# Tuning a minibinder against an SMI1/KNR4 family protein

The target is an SMI1/KNR4 family protein from Bacteroidota, possibly a single domain of it.

Target sequence: MDVEKLFDEIDGKPQELTEDNLIKFQNEWNLPLSDVEIDDLKKNDIKPSYWTDKTYGEWKPKKFEDWTFPKGNFPKEFIELIKGYSGCCFIKGEREFSIFAPNELRKMNIAYELPEYIDGAVSFGLDGSGNHIIFDMRPEDKDTEYKIYGVHSSYLEWEGAKLIANDFREFINGTENIDELVNG

The starting design is an 89-residue minibinder: MRHDLGPIDRPASADGDSPDPDPVPEVDDIVSLAGFDEDFRVLDVQYDIGDLYHLHLRPVDSDDPRRVLVRIDDTRKPGGVVALRVEPR

Folding the sequences together gives this model.
């Protein structure tokens, strides 16, 4: 795949990912939350200062121990893209999106709480309009090419997700604005 | 204090050439978000794993207490975008 010819514009400095960091990413992105991760999440899951039970209901901590991650593997085209262009922003026609760097993808899925709200989704990027771009990894067959959905962060549920492409190759060749497809 | 927050963060690959990060907003600061026509007041700032933080935002002109957005930013490259509604638990 010739990434420089595929997109109209690539924003950011392309940086090749070392083989060791790529292996680390592929082995660690979907591990169950560690005790350290759970402790950090619990420490930060505190009742907001403006929260009143009359307005928002009884405050209850999230059960981070119940979070799971999909067991799938990323498409080869996605791996090829992040090897040379991790964390870049891409433009093709009216489509603009950024991808998470491999060392940040897990952290971003945790921080945006995808396991809490839209189980089976893996966010790999954002479109700049508040939409996550996600792999649908709900199928248990790890050899299935994942459909690509967009979902606005304010309605982070499968009901709010819109099909953008039938696989990652179709997604990176598409030119339609993602926000128009998701919210239009 | 007023902050203008963008929709997309800079890629991490430019760390050596990146400008200094913007200050983290504080409670009662006013923010504007790219893609939104209204200003928001910061209700709370909560730190998350790593270098991420959550801004709890209410539109300045809204009297609906349930209209709260949560924006997640990164102290190393502020300007990330997520808007979540606060849900009863």
């Amino acid at each position: 795949m010739d990434v420089e010819k595929l997109f109209d514009e690539i924003d950011g400095k392309p940086q090749e990912l070392t083989e060791d960091n790529l292996i680390k990413f592929q082995n660690e992105w979907n591990l169950p939350l560690s005790d350290v991760e759970i402790d950090d999440l619990k420490k930060n899951d505190i009742k907001p200062s403006y929260w009143t039970d009359k307005t928002y209901g009884e405050w209850k901590p999230k059960k981070f121990e119940d979070w799971t991650f999909p067991k799938g593997n990323f498409p080869k085209e996605f791996i090829e893209l992040i090897k040379g262009y991790s964390g870049c922003c891409f433009i093709k026609g009216e489509r603009e999106f950024s991808i998470f760097a491999p060392n940040e993808l897990r952290k971003m899925n945790i921080a945006y709480e995808l396991p809490e709200y839209i189980d089976g989704a893996v966010s790999f990027g954002l479109d700049g309009s508040g939409n996550h771009i996600i792999f649908d990894m709900r199928p248990e067959d790890k050899d299935t090419e994942y459909k690509i959905y967009g979902v606005h962060s304010s309605y982070l549920e499968w009901e709010g997700a819109k099909l953008i492409a039938n696989d990652f190759r179709e997604f990176i060749n598409g030119t339609e604005n993602i926000d128009e497809l998701v919210n239009g | 204090m007023r902050h203008d927050l963008g929709p997309i963060d800079r890629p991490a690959s430019a760390d050596g050439d990146s400008p200094d990060p913007d200050p983290v907003p504080e409670v009662d600061d006013i923010v504007s978000l790219a893609g939104f026509d209204e200003d928001f007041r910061v209700l709370d700032v909560q730190y998350d794993i790593g270098d991420l933080y959550h801004l709890h935002l209410r539109p300045v002109d809204s009297d609906d207490p349930r209209r709260v957005l949560v924006r997640i930013d990164d102290t190393r490259k502020p300007g990330g975008v997520v808007a979540l509604r606060v849900e009863p638990r």

Its strands lie across a site that includes the target's I46–Y50 stretch, nearby Y56, and helical residues such as N44, K107, I110 and Y112. All structures and effects on binding here are computed, not measured. Each mutant is built on and compared with the template, the best design so far.

## 1. R85→L

R85→L may render the binder as potent as the template, by prediction. On strand 6, the arginine only grazes the target's S154 and Y155. Leucine packs against S154, but binder A83 loses its backbone hydrogen bond to target S153, so the changes may cancel. The template stays.

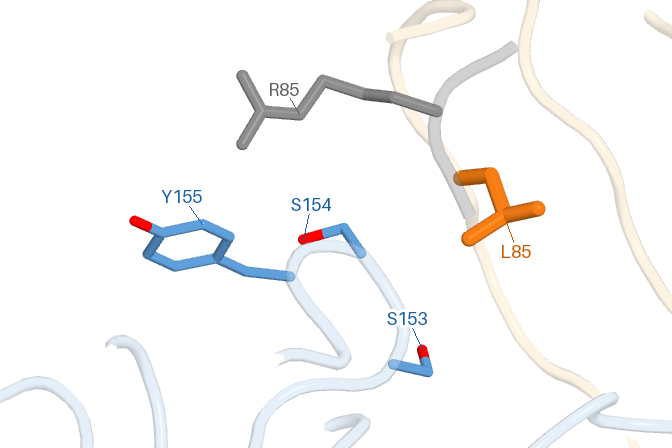
R85→L beside target S153, S154 and Y155, with the old side chain gray, the new one orange and target residues blue. Each close-up shows one of several predicted models, with close polar atoms joined by dashes; only those that persist from model to model count as bonds in the text.

## 2. I49→K, R66→G, K77→Y

Computed against the template, this trio is strongly negative for binding and is dropped. On strand 3, I49 packs against the target's D40, L41, K107 and I110. R66 hydrogen-bonds to the backbone of target T55, while K77 has no lasting contact. The mutant cannot be placed reliably. A lysine near target K107 could be repelled, but no single mutation can be blamed.

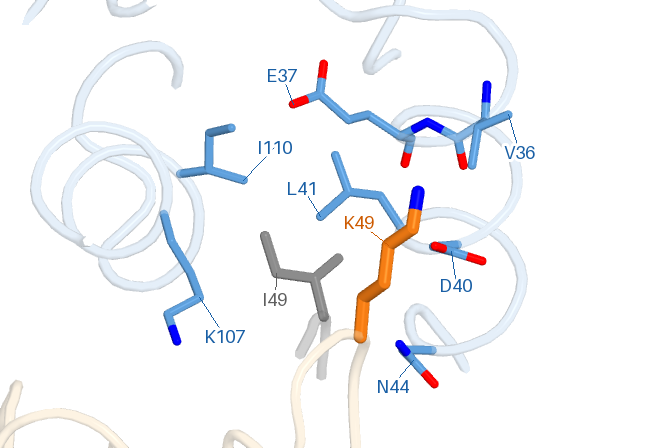
I49→K, laid onto the earlier pose, near target D40, L41, K107 and I110.

## 3. R89→L

Owing to R89→L, the complex is predicted to strengthen. The binder's terminal arginine sits near a like charge, target K62. Leucine removes that pairing and packs against target Y56, while binder V81 gains contact with target Y112. Relief of repulsion and added nonpolar contact are both plausible causes. This mutant becomes the template.

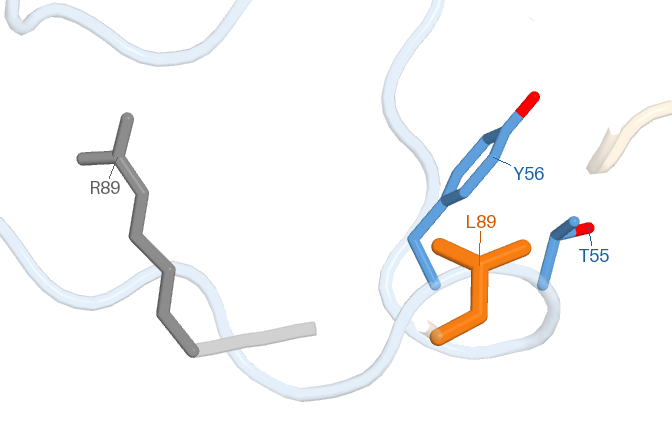
R89→L near target T55 and Y56, with the old binder laid onto the new pose.

## 4. Q46→Y

Q46→Y is expected to leave the binder less potent than the template. The strand 3 glutamine hydrogen-bonds to the backbone of target I46. Tyrosine trades this for packing on target N44, and binder D9 loses its hydrogen bond to the backbone of target G130. The ring apparently cannot replace a well-placed amide, so Q46 stays.

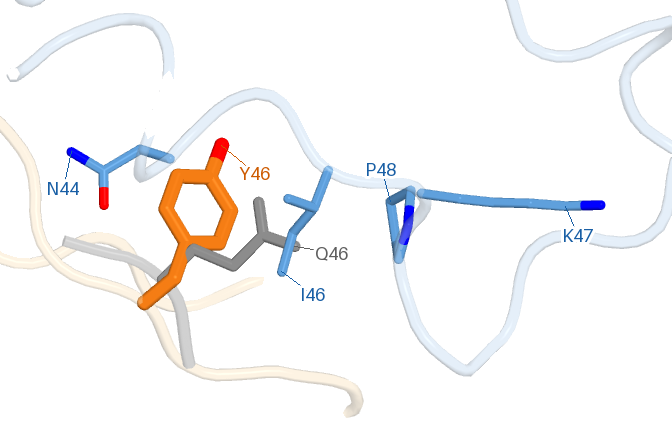
Q46→Y beside target N44, I46 and P48.

## 5. D48→V, E87→D

For D48→V with E87→D, the computed outcome is positive for binding. On strand 3, D48 lies near the target's equally negative E113. Valine removes that charge, packs against target A111 and makes a backbone hydrogen bond to target N44. Neither acid at binder position 87 holds a contact, so valine is the likelier contributor, though it is not tested alone. Both mutations enter the template.

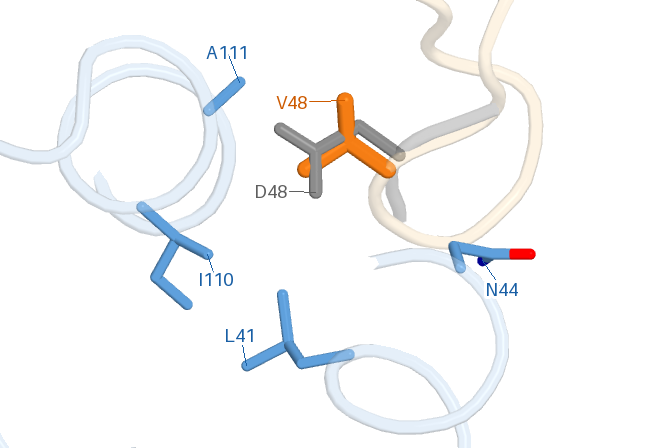
D48→V among target L41, N44, I110 and A111.

## 6. D44→H, L89→I

With D44→H and L89→I, the modelled complex holds about as before. Histidine gives up the aspartate's hydrogen bond to the backbone of target S49, packing on P48 and Y50. L89 has no stable contact in this template, whereas isoleucine reaches the target's T55, Y56 and G57. Binder L43 and Q46 also lose hydrogen bonds, perhaps offsetting the gains. Neither mutation is kept.

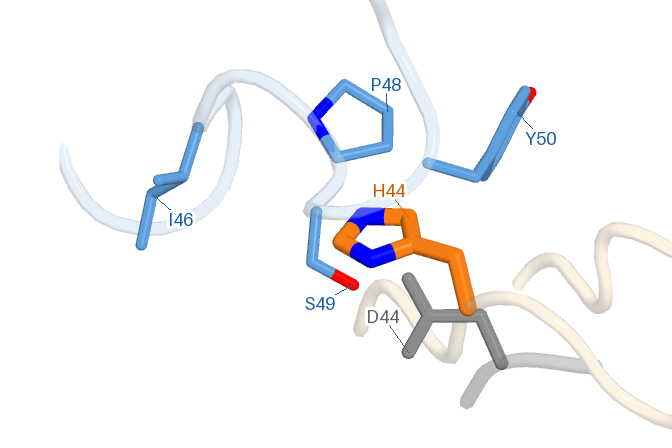
D44→H beside target P48, S49 and Y50.

## 7. I49→M, V81→T, P88→F

These mutations may leave predicted potency level with the template's. Methionine at binder position 49 keeps the contact with target I110 and exchanges E37 for K107, suggesting room for another nonpolar side chain. Binder positions 81 and 88 make no consistent contact before or after. The template is unchanged.

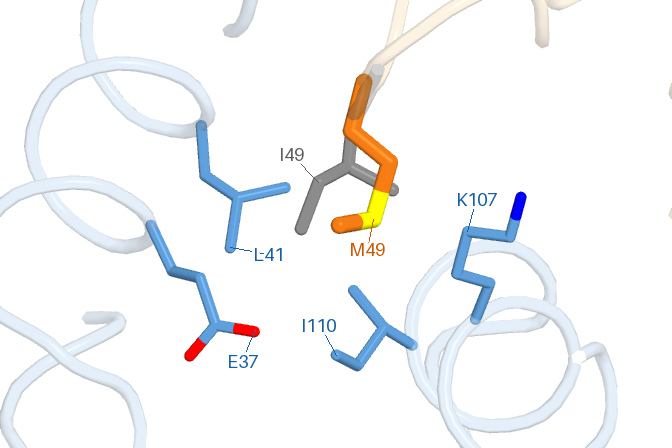
I49→M near target E37, K107 and I110.

## 8. I72→M

Computed against the template, I72→M is flat for binding. Both side chains pack from strand 5 onto the target's A111 and Y112, so methionine seems to do the same hydrophobic job. Contacts shuffle elsewhere without net benefit, and I72 stays.

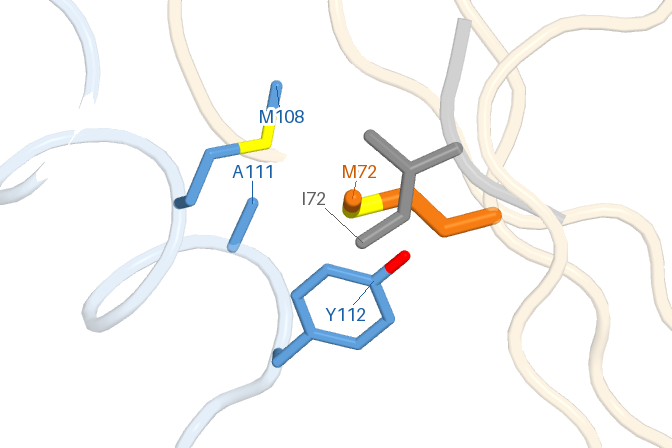
I72→M beside target M108, A111 and Y112.

## 9. L43→M, D44→F, I72→Q

After these mutations, the complex is predicted to remain about as stable. M43 still packs on target Y50, and F44 spreads across the target's I46, P48, S49 and Y50, but both positions lose their hydrogen bonds to S49. Q72 keeps target Y112 and loses A111. Broader packing may just pay for these losses. The template stands.

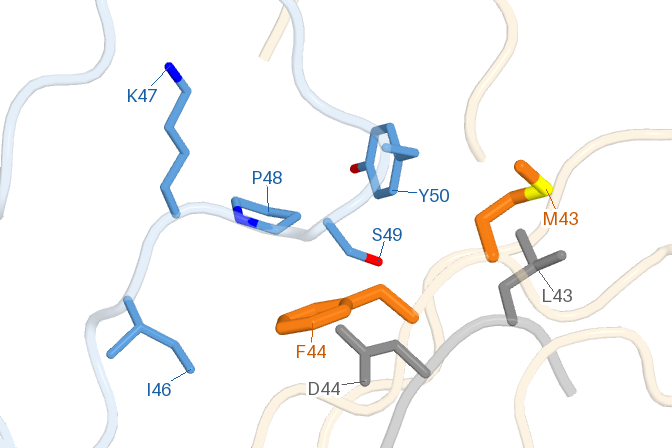
D44→F and L43→M along the target's I46–Y50 stretch.

## 10. V48→S, H54→P

This pair is expected to make the binder far less potent. Serine loses valine's packing on target A111 and only brushes N44. On strand 4, H54 hydrogen-bonds to the backbone of A111, a contact proline does not replace. Proline also lacks a backbone NH and may disrupt the strand. Either mutation could be responsible, and both are discarded.

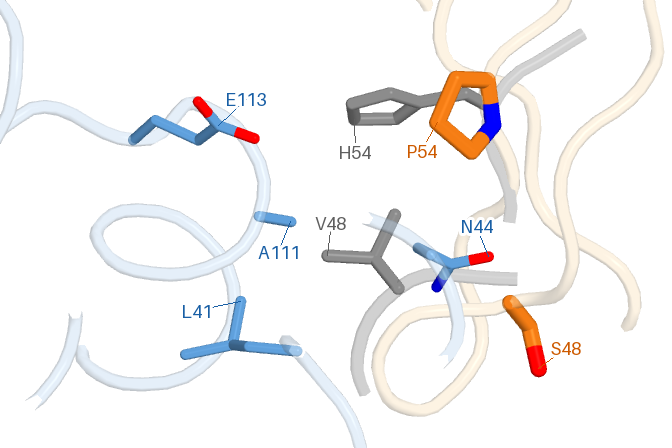
V48→S and H54→P near target N44, A111 and E113.

## 11. L43→W, P88→T

For this pair, the computed result is negative for binding. Tryptophan retains leucine's backbone hydrogen bond to target S49 and its packing on Y50, and binder position 88 remains out of contact. Binder R58, however, loses its hydrogen bond to target Y56. The larger ring might disturb that area, though the cause is uncertain. The template stays.

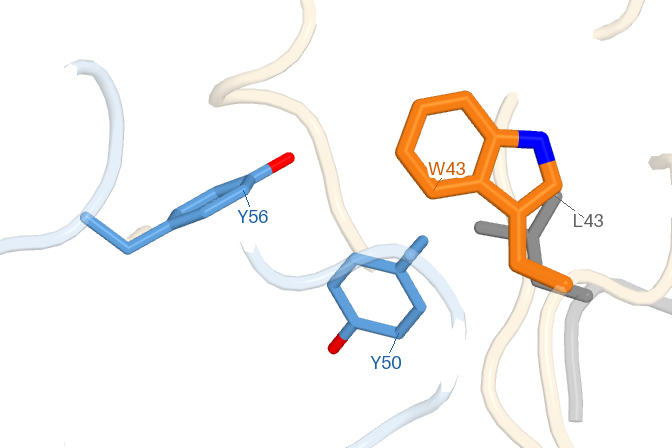
L43→W beside target Y50 and Y56.

## 12. I8→L, L43→F, L89→N

Owing to this set of mutations, the modelled complex weakens. Phenylalanine preserves leucine's contacts with target S49 and Y50, while binder positions 8 and 89 have no persistent contact in either design. The contacts do not explain the decline. Both mutants with an aromatic residue at position 43 fare worse, but neither isolates it. Nothing is carried forward.

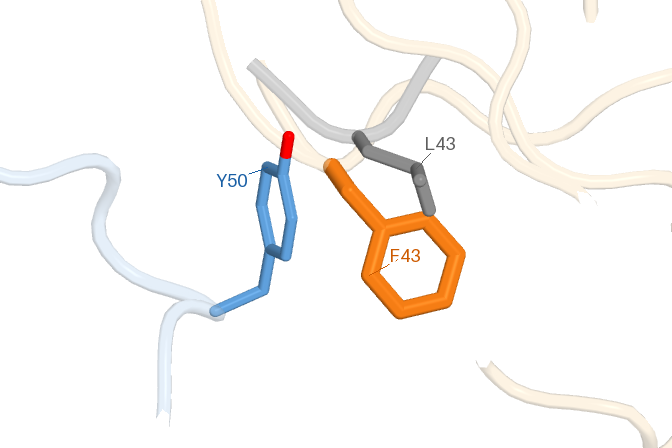
L43→F beside target Y50.

## 13. P65→T, D74→E, D87→V

Together these may render the binder far more potent, according to the prediction. In a binder loop, P65 packs on target T55 and hydrogen-bonds through its backbone to Y56. Threonine packs on both Y50 and Y56 and also hydrogen-bonds to Y56. D74 sits near the target's negative E104, whereas E74 makes no lasting contact. V87 packs on target Y112, where aspartate had no hold.

The pose shifts too. Binder L43 and D44 lose their hydrogen bonds to target S49, but R2 forms a salt bridge with target D11, and H3 packs against and hydrogen-bonds to target E96. The gain may owe much to this new seating and cannot be assigned to one mutation. All three enter the template.

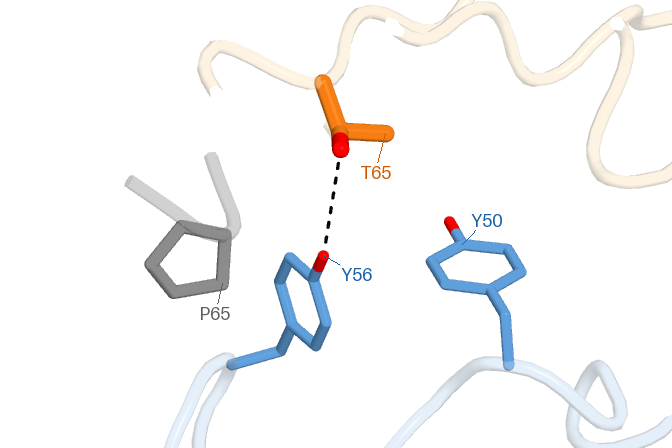
P65→T near target Y50 and Y56, with the old binder laid onto the new pose.

## 14. D44→F, R58→Y

Computed against the new template, this pair is strongly negative for binding. F44 extends the aspartate's packing on target P48 and Y50 to I46 and S49, Y58 loses the arginine's slight touch on target Y56, and the binder adopts a different pose. Mutant 9 tolerated F44, so the cause could be Y58 or a poor fit of F44 in this template. Both are dropped.

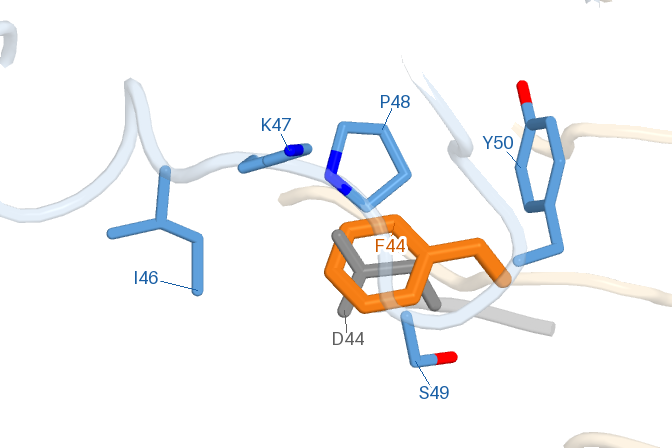
D44→F beside target I46, P48, S49 and Y50.

## 15. D51→N

With D51→N, the complex is predicted to weaken sharply. This loop aspartate forms a salt bridge with target K107. Asparagine is similar in size but uncharged; it holds no contact, and the pose changes. Since this is the only mutation, the negative charge very likely helps anchor the binder. D51 stays.

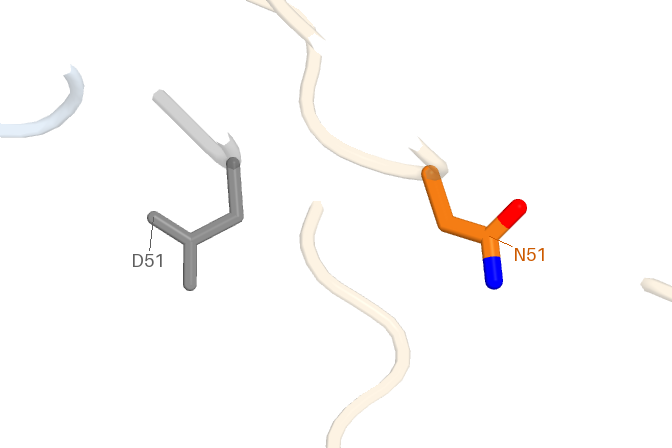
D51→N, with the old binder laid onto the new pose and no target residue close enough to draw.

## 16. L43→M, R71→V, V87→G

These mutations are expected to leave the binder much less potent. M43 keeps its packing on target Y50 and regains the backbone hydrogen bond to S49. V71 loses the arginine's salt bridge with target E104, along with its unfavorable proximity to K107, and G87 loses valine's packing on target Y112. The pose shifts, and binder R2 and H3 let go of target D11 and E96. The losses at positions 71 and 87 are plausible causes, but cannot be separated. The template stays.

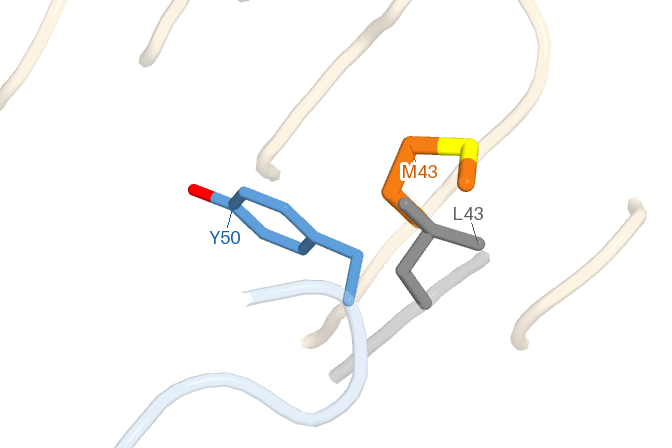
L43→M beside target Y50.

## What this target wants from a binder

The best design is mutant 13, carrying D48→V, P65→T, D74→E, E87→V and R89→L. Its interface is modelled with confidence, and it is predicted to bind far better than the starting design.

Final sequence: MRHDLGPIDRPASADGDSPDPDPVPEVDDIVSLAGFDEDFRVLDVQYVIGDLYHLHLRPVDSDDTRRVLVRIDETRKPGGVVALRVVPL

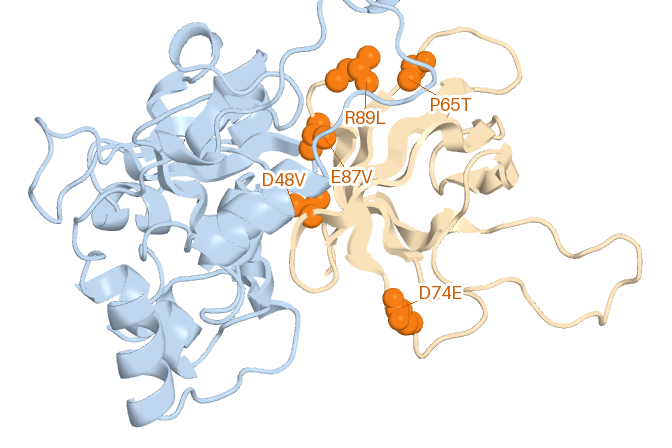
The final complex, with the target pale blue, the binder pale orange and side chains that differ from the start as orange spheres.

The predictions favor nonpolar binder side chains over the target's K107–Y112 surface: V48, I49, L52, L69 and V87. At the target's Y50 and Y56, they favor L43, T65 and L89, with H56 hydrogen-bonding to Y50. Several of these are supported only by modelled contacts or combined mutations.

Around that packing, they favor matched polar partners. Single mutations support an acid at binder position 51, facing target K107, and glutamine at 46, facing the backbone of target I46. Less directly, they favor H54 at the backbone of target A111, R71 opposite target E104, and R2 and H3 reaching target D11 and E96.

The predictions argue against neutralizing D51, putting tyrosine at 46 or restoring arginine at 89. More tentatively, they disfavor acid or serine at 48, lysine at 49, proline at 54, glycine at 87 and aromatic rings at 43. Extra packing bought at the cost of hydrogen bonds generally brings no predicted gain.